A tyrosine on one strand of the target lay against all three binding loops (CDRs) of the starting nanobody. The target was a carboxypeptidase regulatory-like domain-containing protein from Filimonas, or possibly one domain of it.

Target sequence: MIMSITDSYRFVPYTIKGSVVAASDQRPLEKVYVSAVMGEEEALTDKNGNFELHTWQHLPITVQVVHADFVSEKVVLTDVSEKQVFRLRKK

Starting nanobody: QVQLQESGGGLVQPGGSLRLSCAASGDVSDVVVLGWYRQSPGKQRELVATILLNGSTNHVYSVKGRFTISRENAKNAWYLQMNSLKPEDTGVYYCHAFLYTGLRSWGQGTQVTVSS

Predicted starting complex, target first:
Amino acid sequence: MIMSITDSYRFVPYTIKGSVVAASDQRPLEKVYVSAVMGEEEALTDKNGNFELHTWQHLPITVQVVHADFVSEKVVLTDVSEKQVFRLRKK
Amino acid sequence: QVQLQESGGGLVQPGGSLRLSCAASGDVSDVVVLGWYRQSPGKQRELVATILLNGSTNHVYSVKGRFTISRENAKNAWYLQMNSLKPEDTGVYYCHAFLYTGLRSWGQGTQVTVSS
Repeated sequence: MIMSITDSYRFVPYTIKGSVVAASDQRPLEKVYVSAVMGEEEALTDKNGNFELHTWQHLPITVQVVHADFVSEKVVLTDVSEKQVFRLRKK
Repeated sequence: QVQLQESGGGLVQPGGSLRLSCAASGDVSDVVVLGWYRQSPGKQRELVATILLNGSTNHVYSVKGRFTISRENAKNAWYLQMNSLKPEDTGVYYCHAFLYTGLRSWGQGTQVTVSS
């Protein structure tokens, strides 16, 4: 049966939608690795810099944002209801 | 294209240790995340540990403090040091790579058996 969606016993994961851009000029970054749980809850950004990530983690959620040519970031999310924008600095 | 080959599995008594190795060849610079997974009889394959290209690691709760994933950059090799082994650690261990291309590569697996 359906339980309350405000309950910690969720039947569906949180969906984190967002984009990754270069900090210098805000251009979208393709092929950025984004994860809440490495090896399980992970995605790569598409050609427009967009990603969609599904997580069973409870808030706050730490997201790793990694690209070979950019400084890695760990971002702590206290809310996932709105689209996220992550900015990476070039190495 | 990344090819992975595991080694180091075997039979060990409870409390013993094994070190698994994963040798990677091909376009190894494309590897973003390398992980060890295992499959016990009658169960689905499950994550054990991962290491990211920036050195960050993740170990599942059941192995924390006993298993350690590591990387040897000079050899394109990754390891899983397994200490204090328990019968529930028995299974086939797979090396896995997630690539910047979105592709995934698996090794063939190496058997680990923890038994008296």

Residues are numbered sequentially along each chain, without an antibody numbering scheme. That tyrosine, target Y33, met binder V32, V33, L52 and F98. Each step made one or two replacements in the binder's parent sequence, the best design up to that point. All structures were modeled, so every effect on binding should be read as a prediction.

## Step 1: G102N

Binder G102, in CDR3, only grazed target L44. Replacing it with asparagine brought a predicted loss, and glycine stayed. The new side chain packed against L44, so added contact alone was not enough; a polar amide may have gained little beside a leucine.

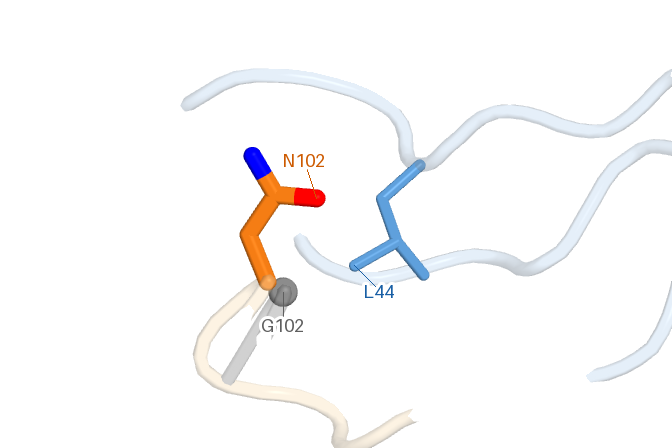
G102N beside target L44, with the old side chain in gray, the new one in orange and the target in blue. Each close-up shows one of several predicted models, with close polar atoms joined by dashes; a bond that most other predictions lack is treated as absent in the text.

## Step 2: R104N

In CDR3, asparagine replaced R104, which formed a salt bridge with target E42. Computed binding went down sharply, and arginine was retained. N104 made no lasting contact, probably because it lacked both the reach and the positive charge to pair with the glutamate.

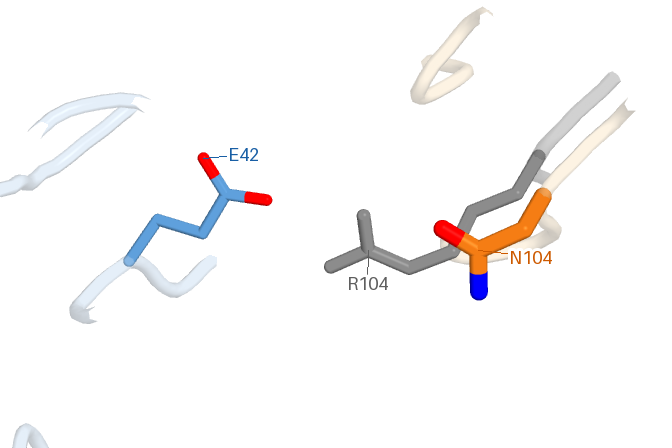
R104N beside target E42.

## Step 3: F98I

The ring of F98, in CDR3, rested on target Y33, E42 and L44. Isoleucine here was predicted to weaken binding greatly and was dropped. The variant could not be placed reliably on the target, suggesting that a smaller, branched side chain could not stand in for the broad ring.

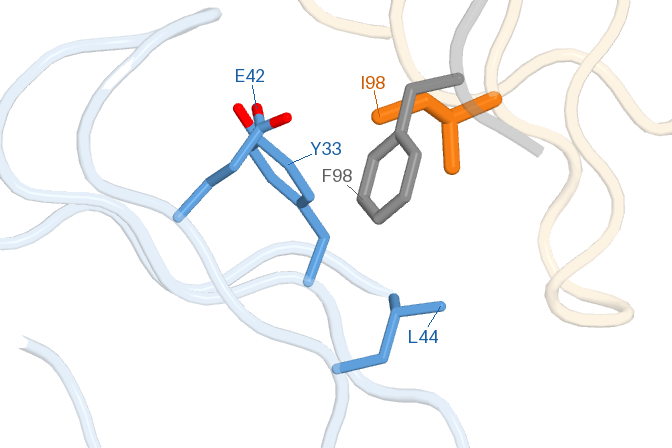
F98I with target Y33, E42 and L44.

## Step 4: L53F

Phenylalanine replaced L53, a CDR2 residue lying against target V66. The result was a predicted gain, and the variant became the parent sequence. F53 covered target V66, H67 and A68. This wider packing apparently outweighed two lost hydrogen bonds, from binder N54 to target S72 and from binder Y100 to the backbone of target A68.

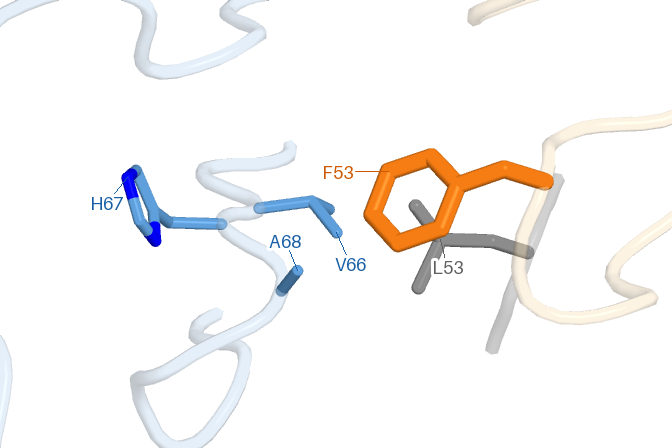
L53F with target V66, H67 and A68.

## Step 5: N54H

Neighboring N54, now only brushing target V66 and S72, was changed to histidine. The variant underperformed in silico and was set aside. H54 touched the same residues just as lightly, so the contacts did not explain the loss.

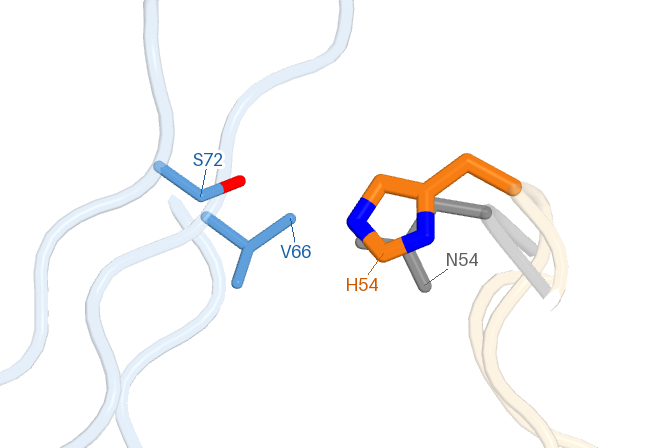
N54H near target V66 and S72.

## Step 6: T50Y and N58F

Two aromatic residues entered CDR2: tyrosine for T50, which packed against target M38, and phenylalanine for N58, which skimmed it. The predicted effect was strongly negative, and neither was kept. No dependable binding arrangement emerged. Crowding around the methionine was plausible, but neither replacement was tested alone.

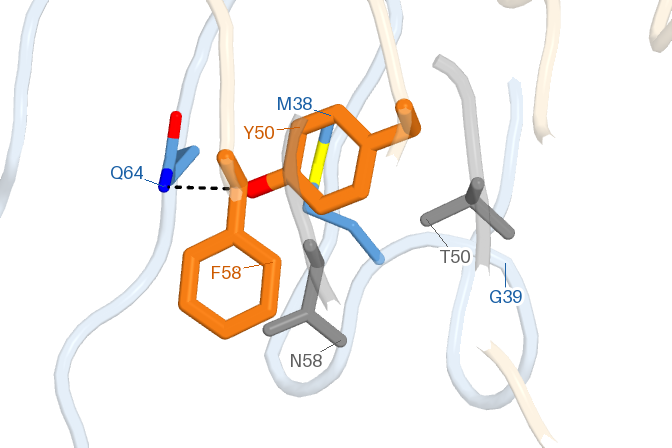
T50Y and N58F with target M38, G39 and Q64.

## Step 7: F53G

Glycine removed the F53 side chain from its place on target V66, H67 and A68. A large predicted loss followed, so phenylalanine stayed. G53 held no stable contact, and binder L52 lost its packing on target V66. Binder Y100 regained packing and a backbone hydrogen bond at target A68, which apparently could not make up for the missing ring.

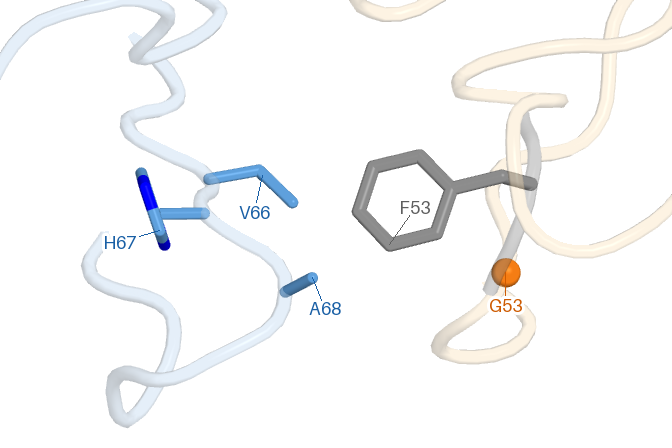
F53G with target V66, H67 and A68.

## Step 8: F53S and F98I

Serine replaced F53, which lay on target V66, H67 and A68, while isoleucine replaced F98, which lay on target Y33, E42 and L44. Computed binding fell steeply, and the pair was discarded. The modeled complex was uncertain. F98I had been very costly alone, so the serine's share could not be judged.

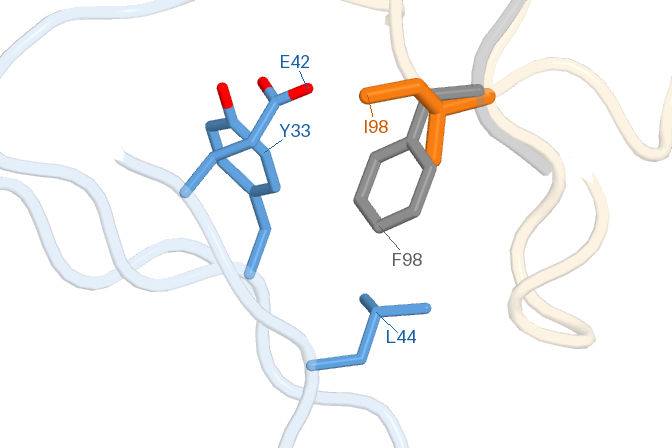
F98I with target Y33, E42 and L44, the variant overlaid on the earlier design's pose.

## Step 9: L52V

CDR2 residue L52, packed against target Y33, M38 and V66, was shortened to valine. Computed binding hardly moved, and the parent sequence stood. V52 kept all three partners, suggesting that a smaller hydrophobic residue sufficed. Binder T50 gained a hydrogen bond to the target M38 backbone, and binder N54 engaged target V66 and S72, without net benefit.

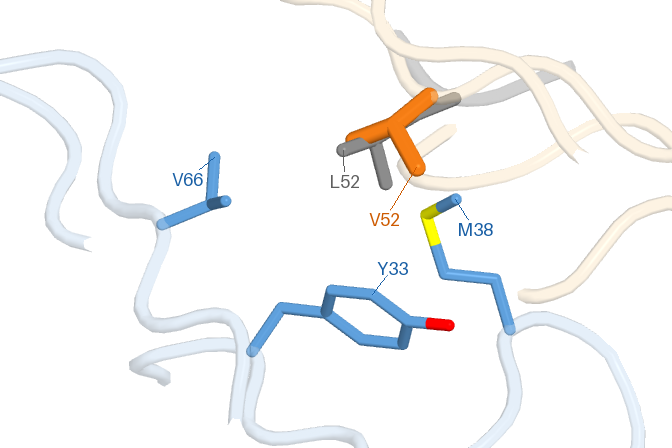
L52V with target Y33, M38 and V66.

## Step 10: Y100E

Glutamate replaced Y100 in CDR3, by then in only glancing contact with target K31, L44 and A68. The predicted effect was roughly neutral, and tyrosine remained. E100 brushed K31 and L44 but formed no salt bridge with the lysine, which may be why the complementary charge brought no gain.

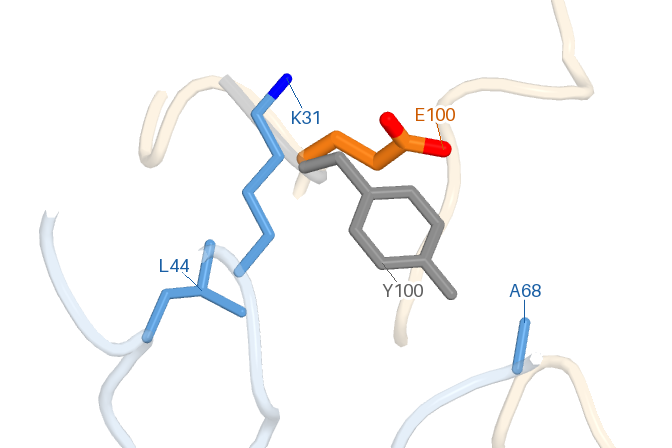
Y100E near target K31, L44 and A68.

## Step 11: T50K and T57I

In CDR2, T50 rested on target M38 and T57 scarcely reached it. Changing them to lysine and isoleucine, respectively, was predicted to weaken binding severely, and both replacements were dropped. The binder found no convincing placement. A long, charged lysine may have fitted poorly against the nonpolar methionine.

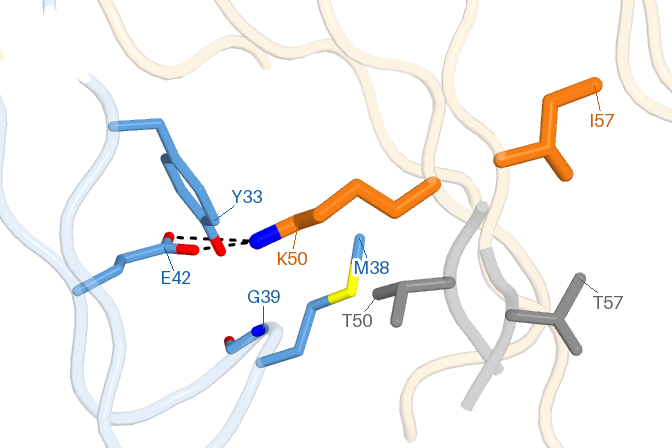
T50K and T57I with target Y33, M38, G39 and E42.

## Step 12: T57I

The T57I replacement was next made alone, at the fringe of target M38. The variant performed about like the parent sequence in silico and was not adopted. I57 still made only slight contact, which pointed to T50K as the likely source of the previous loss.

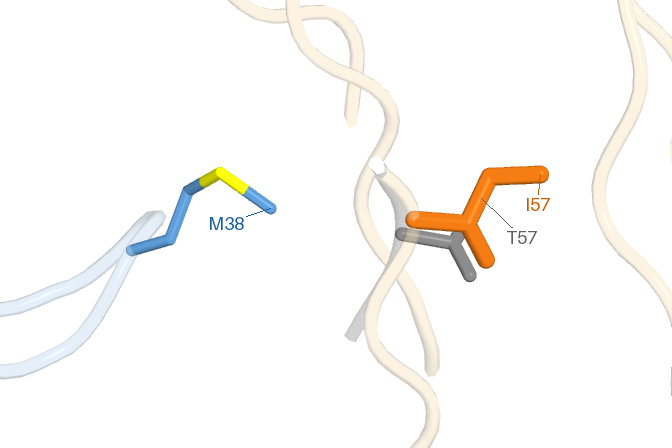
T57I near target M38.

## Step 13: T50F and F53M

Phenylalanine replaced T50 against target M38, and methionine replaced F53 against target V66, H67 and A68. This pair underperformed badly in silico and was rejected. No reliable complex was obtained. Either replacement could have been responsible, although every variant that enlarged position 50 had fared similarly.

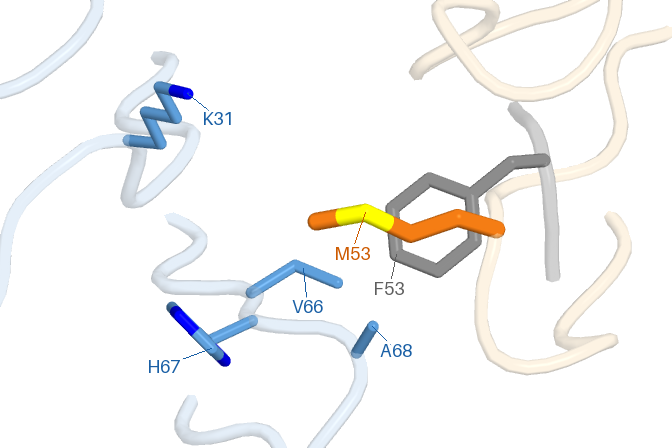
F53M with target K31, V66, H67 and A68.

## Step 14: F98I and R104S

In CDR3, isoleucine replaced F98, which touched target Y33, E42 and L44, and serine replaced R104, the salt-bridge partner of E42. The predicted loss was large, and the parent sequence was unchanged. The binder's placement became uncertain. The result agreed with the earlier losses at each position, though R104S itself was never isolated.

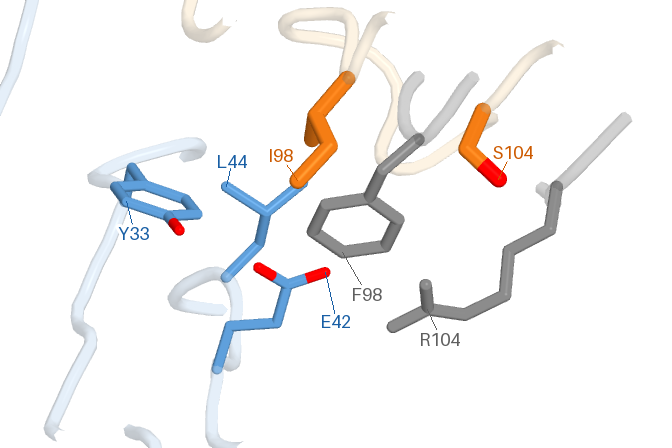
F98I and R104S with target Y33, E42 and L44.

## Step 15: V32G and L52Y

V32 in CDR1, which leaned on target Y33, became glycine, while L52, on target Y33, M38 and V66, became tyrosine. Computed binding went far down, and neither was carried forward. The model gave no trustworthy contacts. A gap at position 32, crowding at 52, or both might have disturbed packing around the target tyrosine.

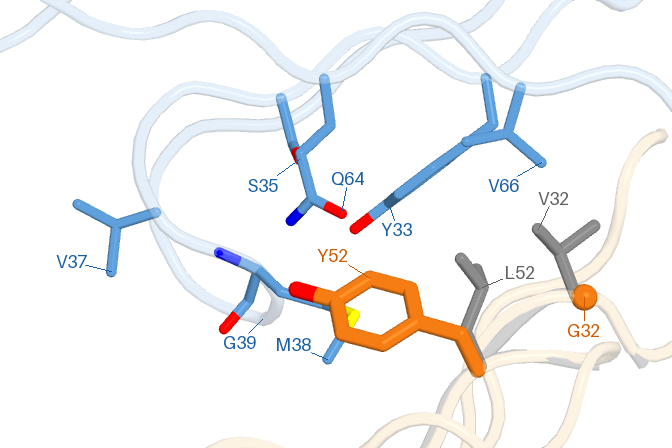
V32G and L52Y overlaid on the earlier design's pose, with target residues including Y33, M38 and V66.

## Step 16: S56T and G102N

Threonine replaced S56 in CDR2, which grazed target M38, and asparagine replaced G102, which grazed target L44. Together they were predicted to strengthen binding, and both entered the parent sequence. T56 lightly touched target M38 and Q64, and N102 lightly touched L44, too little to explain the gain. G102N alone had been unfavorable in an earlier background, and S56T was never tested alone, so neither could take the credit.

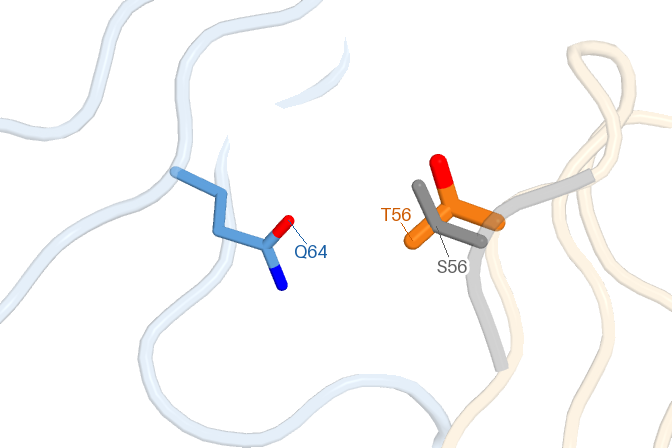
S56T near target Q64.

## Step 17: L52I

L52, still against target Y33, M38 and V66, was exchanged for its isomer isoleucine. Predicted binding stayed about level, and leucine was kept. I52 held the same partners, while binder N58 gained packing on target M38. As with valine, a branched aliphatic side chain seemed sufficient.

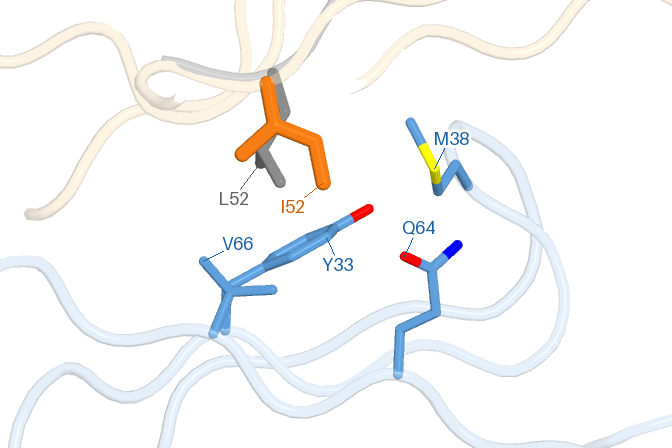
L52I with target Y33, M38, Q64 and V66.

## Step 18: Y100F

In this parent sequence, Y100 packed against target K31. Removing its hydroxyl to give phenylalanine left computed binding essentially unchanged, and the replacement was not retained. F100 still lay on K31, and binder V32 picked up target L44. The hydroxyl appeared dispensable.

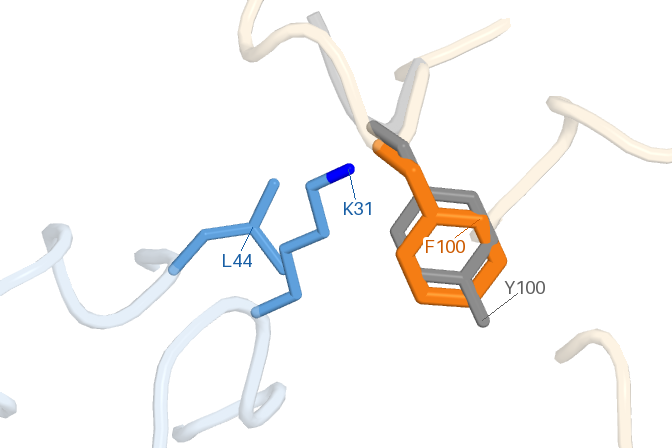
Y100F with target K31 and L44.

## Step 19: L52G and F98Y

Glycine replaced L52, which contacted target Y33, M38 and V66, and tyrosine replaced F98, which contacted target Y33, E42 and L44. The predicted effect was strongly negative, and the pair was dropped. Y98 kept its partners, but G52 merely brushed target M38, and binder Y100 lost its packing on target K31. New contacts from binder V33, T50 and T56 to M38 did not compensate. Losing the leucine was a likely cause, though a cost from the added hydroxyl could not be excluded.

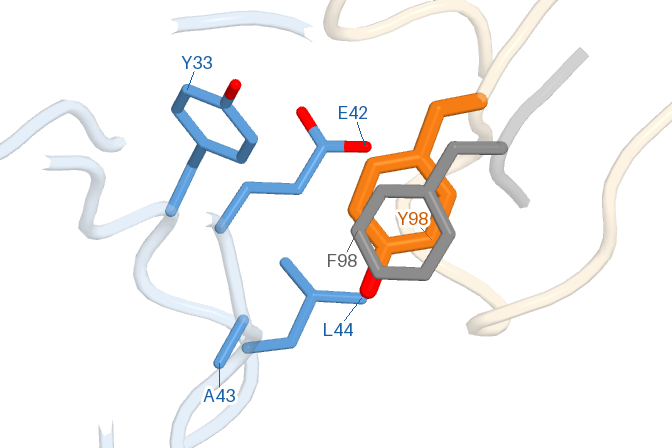
F98Y with target Y33, E42, A43 and L44.

## The resulting design

The best design came from step 16 and carried L53F, S56T and G102N. It far outperformed the starting nanobody in silico, and its interface was modeled with confidence.

Final sequence: QVQLQESGGGLVQPGGSLRLSCAASGDVSDVVVLGWYRQSPGKQRELVATILFNGTTNHVYSVKGRFTISRENAKNAWYLQMNSLKPEDTGVYYCHAFLYTNLRSWGQGTQVTVSS

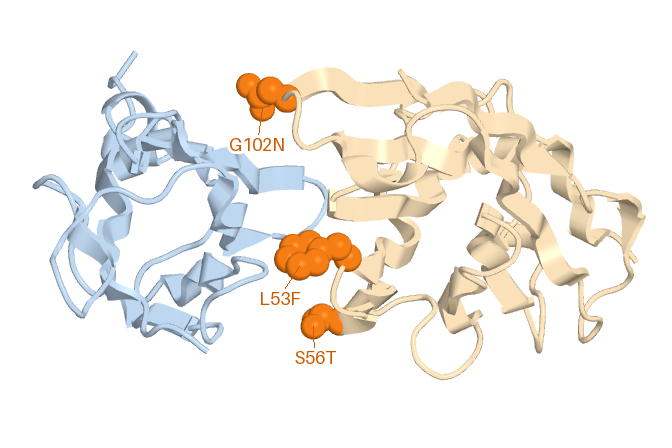
The final complex, with the target in pale blue, the binder in pale orange and side chains that differ from the start as orange spheres.

## What the predictions favored

The predictions favored a binder with phenylalanine at 98 against target Y33, E42 and L44, another at 53 across target V66, H67 and A68, and arginine at 104 paired with target E42. Binder position 52 suited leucine, isoleucine or valine, and position 50 was best left as a small threonine beside target M38. In support, binder V32 and V33 packed on target Y33, framework Y37 hydrogen-bonded to the target G39 backbone, and framework L47 rested on target E40.

Binder positions 57 and 100 tolerated the replacements tried there alone, while T56 and N102 were favored as a pair. The predictions argued against removing either phenylalanine ring, breaking the salt bridge or placing histidine at 54. Less directly, since the evidence came from paired replacements, they also disfavored large side chains at 50 and glycine or tyrosine at 52.